Mutations of an antibody Fv directed at a Eubacteriales 5'-deoxynucleotidase

Target 5'-deoxynucleotidase: MPMVTTQAQGILSFIQQAESLKKHLRTAWSSDGRHESIAEHTWRMSLLAMCLLPYEQELNPAKVLKICLIHDLGEACEGDVSAILSEDKDNKAIREKVCLDQLLQSLEPQLRGEFLSLWQEYNEGHSAEAKFVRGVDKLETLIQHNQGLNPVNLDFAFNLEYGSEWTSRSETLSVLRTLIDNETSENAKKDKLKADADGHTTPNHAQNTP

Starting Fv, numbered sequentially along each chain: VH: EVQLVESGGGLVQPGGSLRLSCAASEFPINTFEMSWVRQAPGKGLEWVSVILQRGKTYYADSVKGRFTISRDNSKNTLYLQMNSLRAEDTGVYYCARQLKYNGNYWGQGTLVTVSS VL: DIQMTQSPSSLSASVGDRVTITCQASQDIINELNWYQQKPGKAPKLLIFDASNLRTGVPSRFSASGSGTDFTFTISSLQPEDIATYYCHQLYKYPWTFGQGTRLEIK

Modelled complex:
Amino acid sequence: MPMVTTQAQGILSFIQQAESLKKHLRTAWSSDGRHESIAEHTWRMSLLAMCLLPYEQELNPAKVLKICLIHDLGEACEGDVSAILSEDKDNKAIREKVCLDQLLQSLEPQLRGEFLSLWQEYNEGHSAEAKFVRGVDKLETLIQHNQGLNPVNLDFAFNLEYGSEWTSRSETLSVLRTLIDNETSENAKKDKLKADADGHTTPNHAQNTP
Amino acid sequence: EVQLVESGGGLVQPGGSLRLSCAASEFPINTFEMSWVRQAPGKGLEWVSVILQRGKTYYADSVKGRFTISRDNSKNTLYLQMNSLRAEDTGVYYCARQLKYNGNYWGQGTLVTVSS
Amino acid sequence: DIQMTQSPSSLSASVGDRVTITCQASQDIINELNWYQQKPGKAPKLLIFDASNLRTGVPSRFSASGSGTDFTFTISSLQPEDIATYYCHQLYKYPWTFGQGTRLEIK
Repeated sequence: MPMVTTQAQGILSFIQQAESLKKHLRTAWSSDGRHESIAEHTWRMSLLAMCLLPYEQELNPAKVLKICLIHDLGEACEGDVSAILSEDKDNKAIREKVCLDQLLQSLEPQLRGEFLSLWQEYNEGHSAEAKFVRGVDKLETLIQHNQGLNPVNLDFAFNLEYGSEWTSRSETLSVLRTLIDNETSENAKKDKLKADADGHTTPNHAQNTP
Repeated sequence: EVQLVESGGGLVQPGGSLRLSCAASEFPINTFEMSWVRQAPGKGLEWVSVILQRGKTYYADSVKGRFTISRDNSKNTLYLQMNSLRAEDTGVYYCARQLKYNGNYWGQGTLVTVSS
Repeated sequence: DIQMTQSPSSLSASVGDRVTITCQASQDIINELNWYQQKPGKAPKLLIFDASNLRTGVPSRFSASGSGTDFTFTISSLQPEDIATYYCHQLYKYPWTFGQGTRLEIK
């Protein structure tokens, strides 16, 4: 069926609103110190998933990549609001659901339903694909923290535990996590030696969740 | 091909000690969560212990305080130190990677017999 | 501790029969349950992970379903090589507990 003008207008409106993910910043920095946007993270985790999928033959690769692309759409309205700022998990999910519903309004019902279903699958975290995407998401964040020109108080020791419940679920994720954790450990040692030599600062605990 | 080979089983008296080994090939032992699972003669499977990638350990209540799981990364070997052994500890002990569907591997087991 | 109650404890069936084994968890384990096959003198072999996902290389006559507390394992057409003991195993919370097993025999 050819696409009619009103369907095209709806898609254009949705894509225009999704620009906000390019503007909302994460607690992550590039190697030259620039704040990472949600969109940049989403792109690179999707690329990582694509590299790993040949080793995950029991997973549906199209579903994995779709979940990667859409999992943070609920952050389009308010960005990545830190859980430390006293918002509990249930309230965050409700606000993201409301944001997602508003963002998807301009899409045809069938496409809107598919995107909502993929987001819910990720949010519930029960399917093999959703569990895998959660693990990839954590790995990408850890990679970026290890590469970044970060604030002096980024807590690398916290990162050794971050997301381990998701990254331990498969051989593929575990192999990659071990390599990433070696680098995380070296960064934690560097911070401890620097703090001991200076004798006047302790790292502030930073929450590293996107 | 991934292989897990257990050794160190044998006959031991109640109250004695025994150390089981599990040699791993084709992967570094600290890359995955590693478990011990046992099976008494004619009985079902019983999970015993796990060591996580970063070294945190968990134990079944029946062995807590008596058994210690550990590993030596330079020898690529998992261990189970069994102290204060009891007759009910008798069984075949398997070394395993359990959680991963495409990485689920078991050794062939080593027999521990605790009797006077 | 999460108790896993498996039923029946033993079963005898003919080649070609449909075989059903059930497993009940003492609390909600979502879908964190595996099914294992163990042949005499051998280590267990994983057949089904996350309650319903068939491992690569396992014949399609094996299937499973369930979530929460009630789980079902099915062999659609029993074959002679399926003689084994079958275990459910929860990986939701330590200690990771097994069902007591179901011994399957061919008439």

All structures and effects described here are computed predictions, and none has been checked by experiment.

1. VL Asn31→Leu is predicted to hurt binding relative to the starting design, the initial baseline. In CDR-L1, the asparagine hydrogen-bonds to target Lys131 and the backbone of target His126. Leucine has no polar side-chain atoms and only rests against His126, which probably explains the decline. The mutation is dropped.

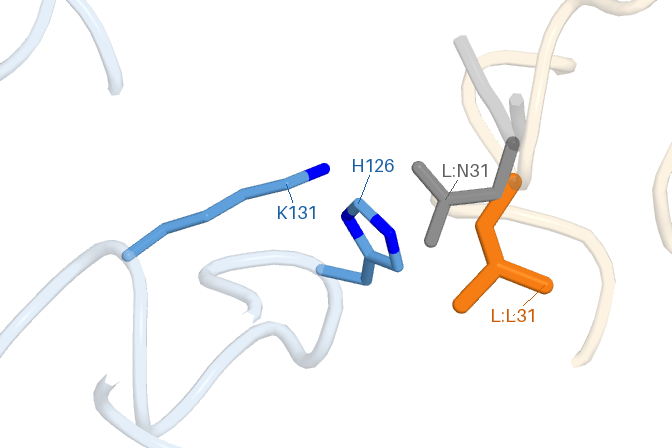
VL Asn31→Leu beside target His126 and Lys131, with the old side chain gray, the new one orange and target residues blue. Each close-up shows one of several predicted models, with close polar atoms joined by dashes; the text follows the consensus of the predictions, so the two can differ.

2. Set against the baseline, VH Glu33→Gln is superior in modelled binding. Both side chains at this CDR-H1 position only graze target Ser168, while VL Asp50 gains a salt bridge to target Arg169. Removing a negative charge may help indirectly, but the local contacts do not explain the gain. This mutant becomes the baseline.

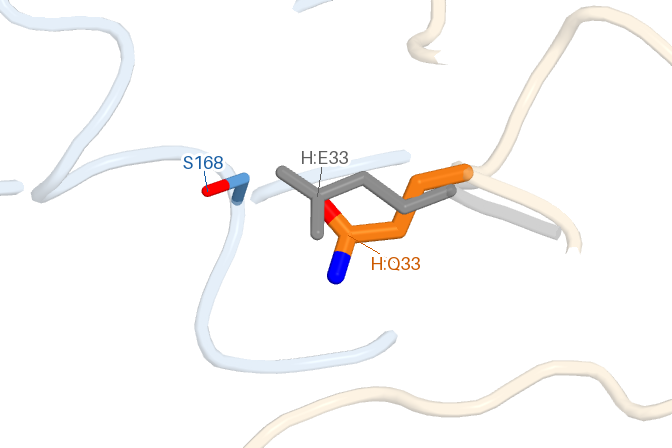
VH Glu33→Gln near target Ser168.

3. The joint effect of VH Lys100→Tyr and VL Arg55→Lys on computed binding is favorable. In CDR-H3, Lys100 places a positive charge near target Arg169. Tyrosine keeps the packing and main-chain hydrogen bond with that arginine, presumably without the repulsion. In CDR-L2, Lys55 preserves the salt bridge to target Glu58 and adds packing against it. VH Tyr101 also gains contacts with target Glu56 and Leu59. The two contributions cannot be separated, and both mutations enter the baseline.

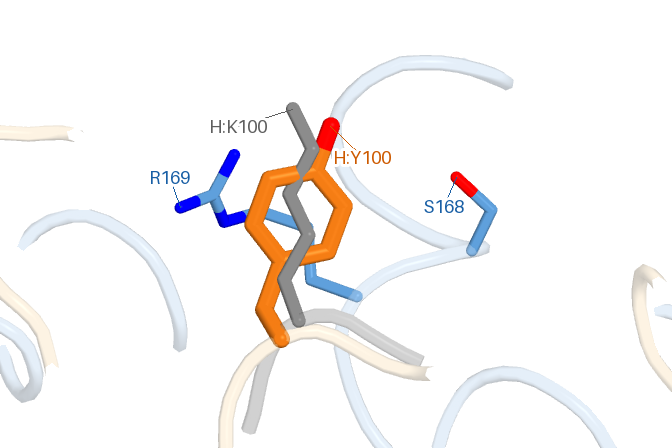
VH Lys100→Tyr with target Ser168 and Arg169.

4. The VH Asn30→Ser mutant is expected to bind on par with the baseline. This CDR-H1 asparagine only brushes target Thr178, and serine makes no lasting contact. The hydrogen bond from the VH Thr31 backbone to Thr178 disappears at little apparent cost. Asn30 is retained.

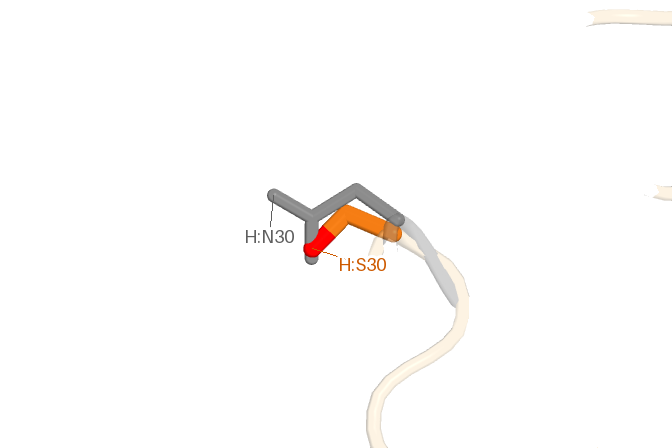
VH Asn30→Ser, with no target residue near enough to be drawn.

5. Introducing VH Thr31→Val and VH Tyr101→Ser sharply decreases predicted affinity. Val31 packs against target Ser174, Val175 and Thr178 but lacks the backbone hydrogen bond to Thr178. Tyr101 hydrogen-bonds to target Glu56 and lies against Glu56, Leu59 and Ser170, whereas the small serine scarcely reaches the target. Losing the ring is a plausible cause, although it is not tested alone. Neither mutation is kept.

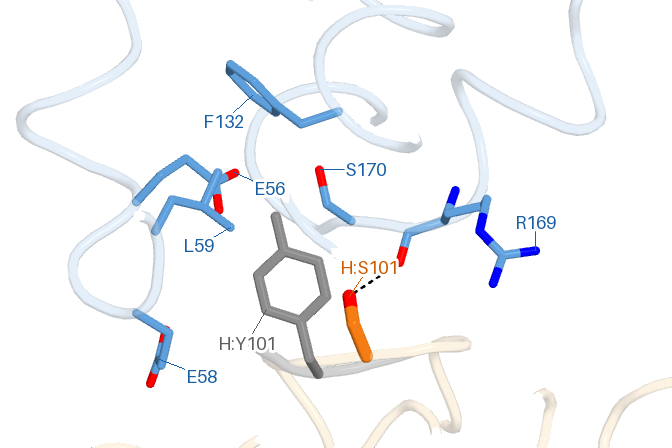
VH Tyr101→Ser among target Glu56, Leu59 and Ser170.

6. VH Thr31→Lys with VL Thr56→Ser is predicted to hurt binding severely. Lys31 contacts target Thr178 but leaves Val175, and neighboring VH Phe32 loses its packing against target Glu171 and Val175. VL Ser56 keeps its backbone hydrogen bond to target Glu58, while its other hydrogen bond shifts to target Gln57. The long lysine may unsettle CDR-H1, though either mutation could contribute. Both are dropped.

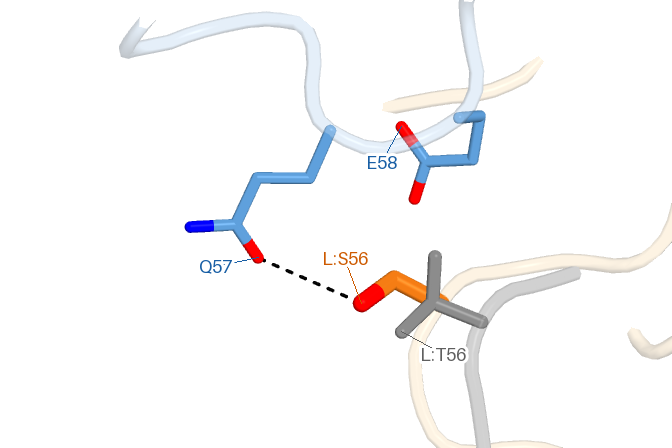
VL Thr56→Ser beside target Gln57 and Glu58.

7. Compared with the baseline, VH Tyr100→Trp is indistinguishable in modelled binding. Tryptophan reproduces the packing and main-chain hydrogen bond with target Arg169. Either aromatic ring seems able to lie against this arginine, and the larger one finds no additional partner. Tyr100 stays.

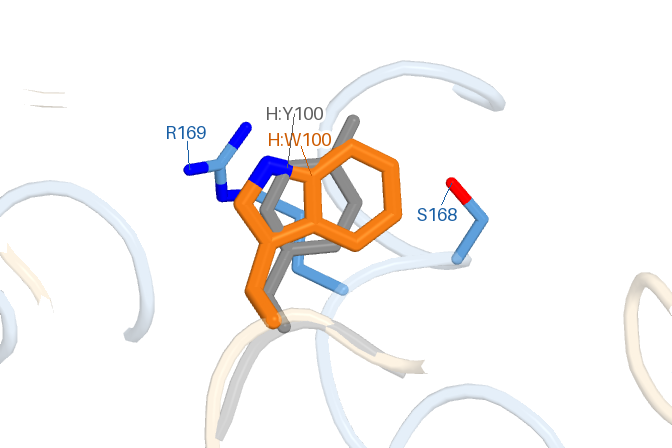
VH Tyr100→Trp with target Ser168 and Arg169.

8. The computed effect of VH Gln33→Glu with VL Glu32→Asp is unfavorable. In CDR-L1, the shorter aspartate still forms salt bridges to target Lys131 and Arg169. VH Glu33 again only skims target Ser168, and VH Leu99 loses its packing against target Ser170 and Glu171. Because this mutant reverses the beneficial change of mutant 2, the decline need not come from Asp32. The baseline stands.

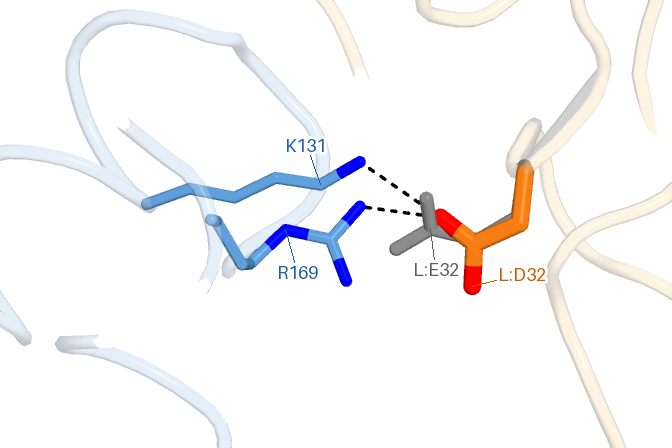
VL Glu32→Asp with target Lys131 and Arg169.

9. The mutant carrying VH Phe32→Ile and VH Leu99→Lys is expected to bind more weakly than the baseline. The phenylalanine ring spans target Glu171, Ser174 and Val175, but isoleucine reaches only Glu171. Lys99 gives up the leucine's packing against target Ser170 and Glu171 and brings a positive charge near target Arg169, from which VH Tyr100 disengages. Lost packing and repulsion may both contribute, and neither mutation is kept.

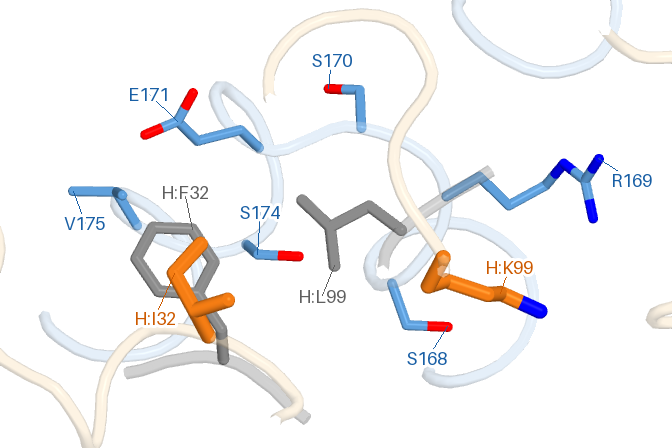
VH Leu99→Lys and VH Phe32→Ile along target Ser168 to Glu171, Ser174 and Val175.

10. Introducing VH Thr31→Met and VH Leu99→Trp lowers predicted affinity. Met31 trades packing on target Val175 for Thr178 and Leu179. Trp99 contacts more of the target than leucine does and hydrogen-bonds to the backbone of target Ser168 and Ser170. However, VH Tyr100 loses its main-chain bond to target Arg169, and VH Phe32 leaves target Ser174. The larger side chains may gain their contacts at their neighbors' expense. Both are dropped.

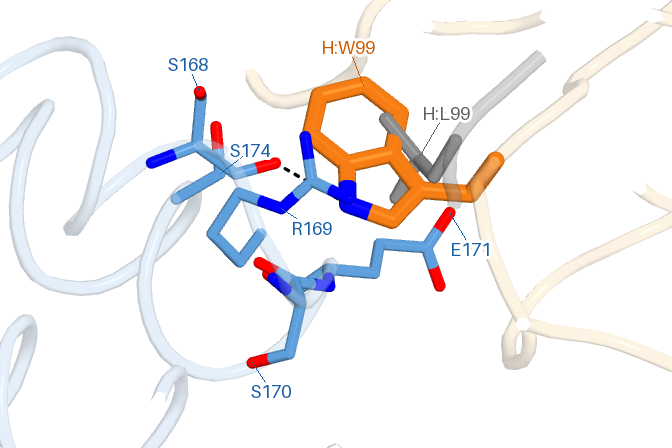
VH Leu99→Trp against target Ser168 to Glu171 and Ser174.

11. VH Tyr100→Arg with VL Lys55→Arg is predicted to impair binding. Arg100 keeps the contacts with target Arg169 but again sets two positive charges side by side. VL Arg55 retains the salt bridge to target Glu58 without the lysine's packing. This pair largely undoes mutant 3, which is consistent with repulsion at position 100 but does not isolate it. The baseline is unchanged.

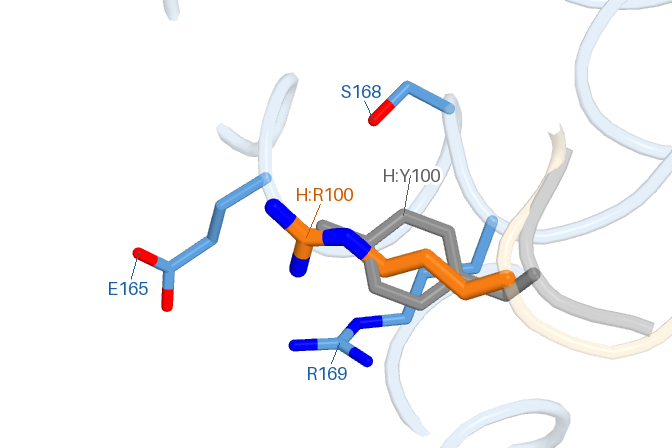
VH Tyr100→Arg near target Glu165, Ser168 and Arg169.

12. Set against the baseline, VH Tyr100→Gln with VH Asn102→Lys is far inferior in modelled binding. Gln100 packs against and hydrogen-bonds to target Arg169, but the bond between the two backbones is gone. Asn102 links target Glu56, Ser170 and the Glu171 backbone, whereas Lys102 turns toward the Tyr55 backbone and forms salt bridges to Glu56 and Glu58. VL Lys55 meanwhile loses its own bridge to target Glu58, suggesting that the lysines compete. Neither mutation is adopted.

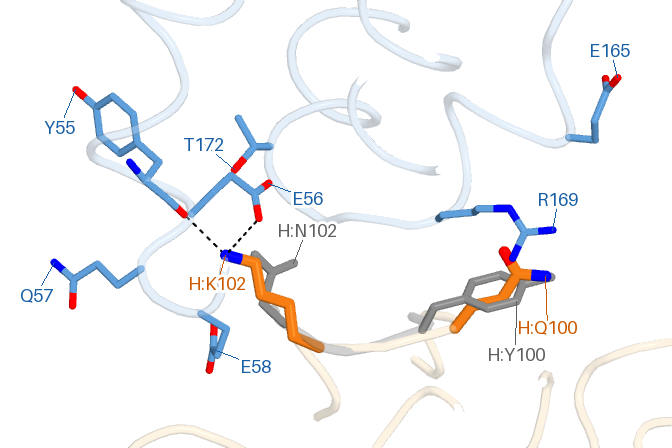
VH Asn102→Lys and VH Tyr100→Gln with target Tyr55 to Glu58 and Arg169.

13. The computed effect of VL Asp50→Tyr on binding is essentially null. The CDR-L2 aspartate forms a salt bridge to target Lys131. Tyrosine instead packs against target Ala128 and Lys131 and hydrogen-bonds to target Arg169, apparently making up for the lost charge pair. Asp50 is retained.

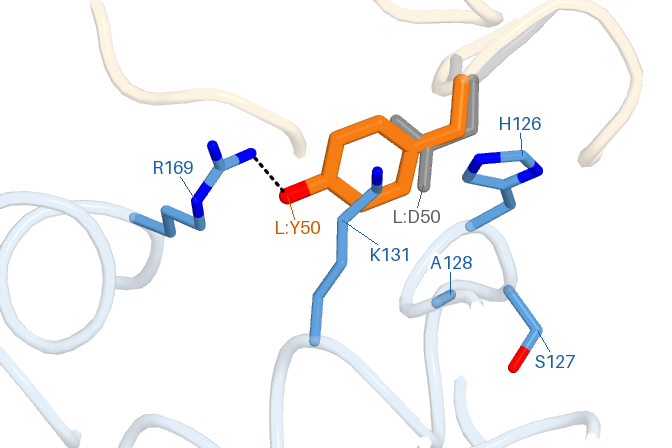
VL Asp50→Tyr near target Ala128, Lys131 and Arg169.

14. The mutant combining VH Gln33→Tyr and VL Asp50→Glu is expected to bind much more weakly than the baseline. Tyr33 packs against and hydrogen-bonds to target Ser168, which glutamine hardly reaches. Glu50 keeps the salt bridge to target Lys131 and adds one to Arg169. VH Leu99, however, comes away from target Ser170 and Glu171. The added bulk may displace CDR-H3, but the contacts do not account for so large a decline. Both mutations are dropped.

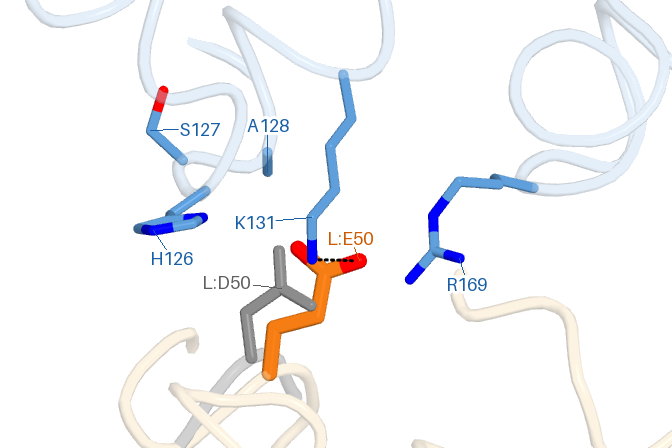
VL Asp50→Glu near target Lys131 and Arg169.

15. Introducing VH Asn30→Thr and VH Tyr101→His reduces predicted affinity. Thr30 makes no stable target contact, like the tolerated serine of mutant 4. His101 only grazes target Glu56 and Glu58, giving up the tyrosine's hydrogen bond to Glu56 and its packing on Glu56, Leu59 and Ser170. The shorter ring is the likelier cause, in keeping with mutant 5. Neither mutation is kept.

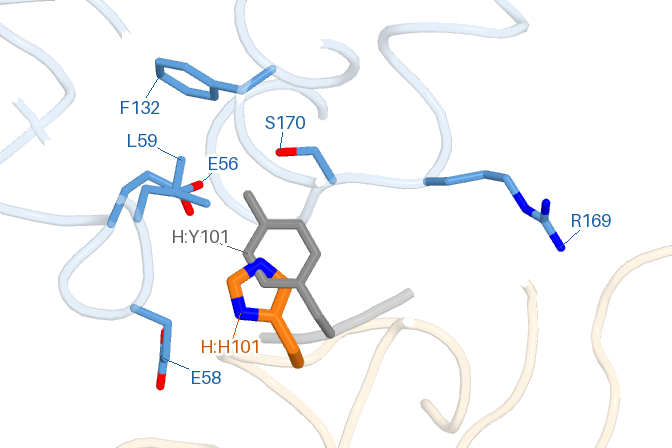
VH Tyr101→His among target Glu56, Glu58, Leu59 and Ser170.

The best design overall is mutant 3, which carries VH Glu33→Gln, VH Lys100→Tyr and VL Arg55→Lys. Its interface is modelled with confidence, and it is predicted to bind far better than the starting Fv.

Final Fv: VH: EVQLVESGGGLVQPGGSLRLSCAASEFPINTFQMSWVRQAPGKGLEWVSVILQRGKTYYADSVKGRFTISRDNSKNTLYLQMNSLRAEDTGVYYCARQLYYNGNYWGQGTLVTVSS VL: DIQMTQSPSSLSASVGDRVTITCQASQDIINELNWYQQKPGKAPKLLIFDASNLKTGVPSRFSASGSGTDFTFTISSLQPEDIATYYCHQLYKYPWTFGQGTRLEIK

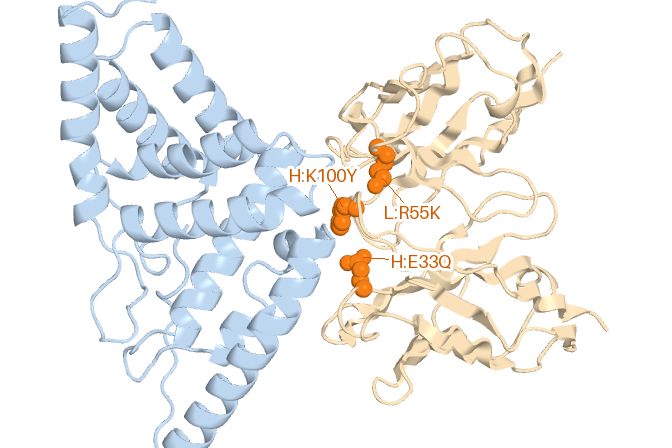
The final complex, with the target pale blue, the Fv pale orange and the side chains that differ from the start as orange spheres.

For this target, the predictions favor a CDR-H3 that is uncharged from VH 99 to 102. It has Leu99 against target Ser170 and Glu171, Tyr100 or Trp100 against Arg169, Tyr101 reaching Glu56 and Leu59, and Asn102 linking Glu56 to the Glu171 backbone. Nearby, a small VH Thr31 and an aromatic VH Phe32 cover target Val175, and neutral glutamine is preferred to glutamate at VH 33. VH Arg54 and Arg97, which are not varied, pair with target Glu161 and Glu171.

In VL, the predictions favor hydrogen-bonding Asn31 toward target His126 and Lys131, an acid at position 32 between Lys131 and Arg169, and Lys55 and Thr56 toward Glu58. VL 50 accepts aspartate or tyrosine, and VH 30 accepts asparagine or serine.

Leucine at VL 31 is disfavored. On the evidence of paired mutations, so are positive charge near target Arg169, a second lysine competing for Glu58, smaller side chains at VH 32 or 101, and added bulk at VH 31, 33 or 99. New contacts do not ensure better predicted binding, particularly when neighboring residues lose theirs.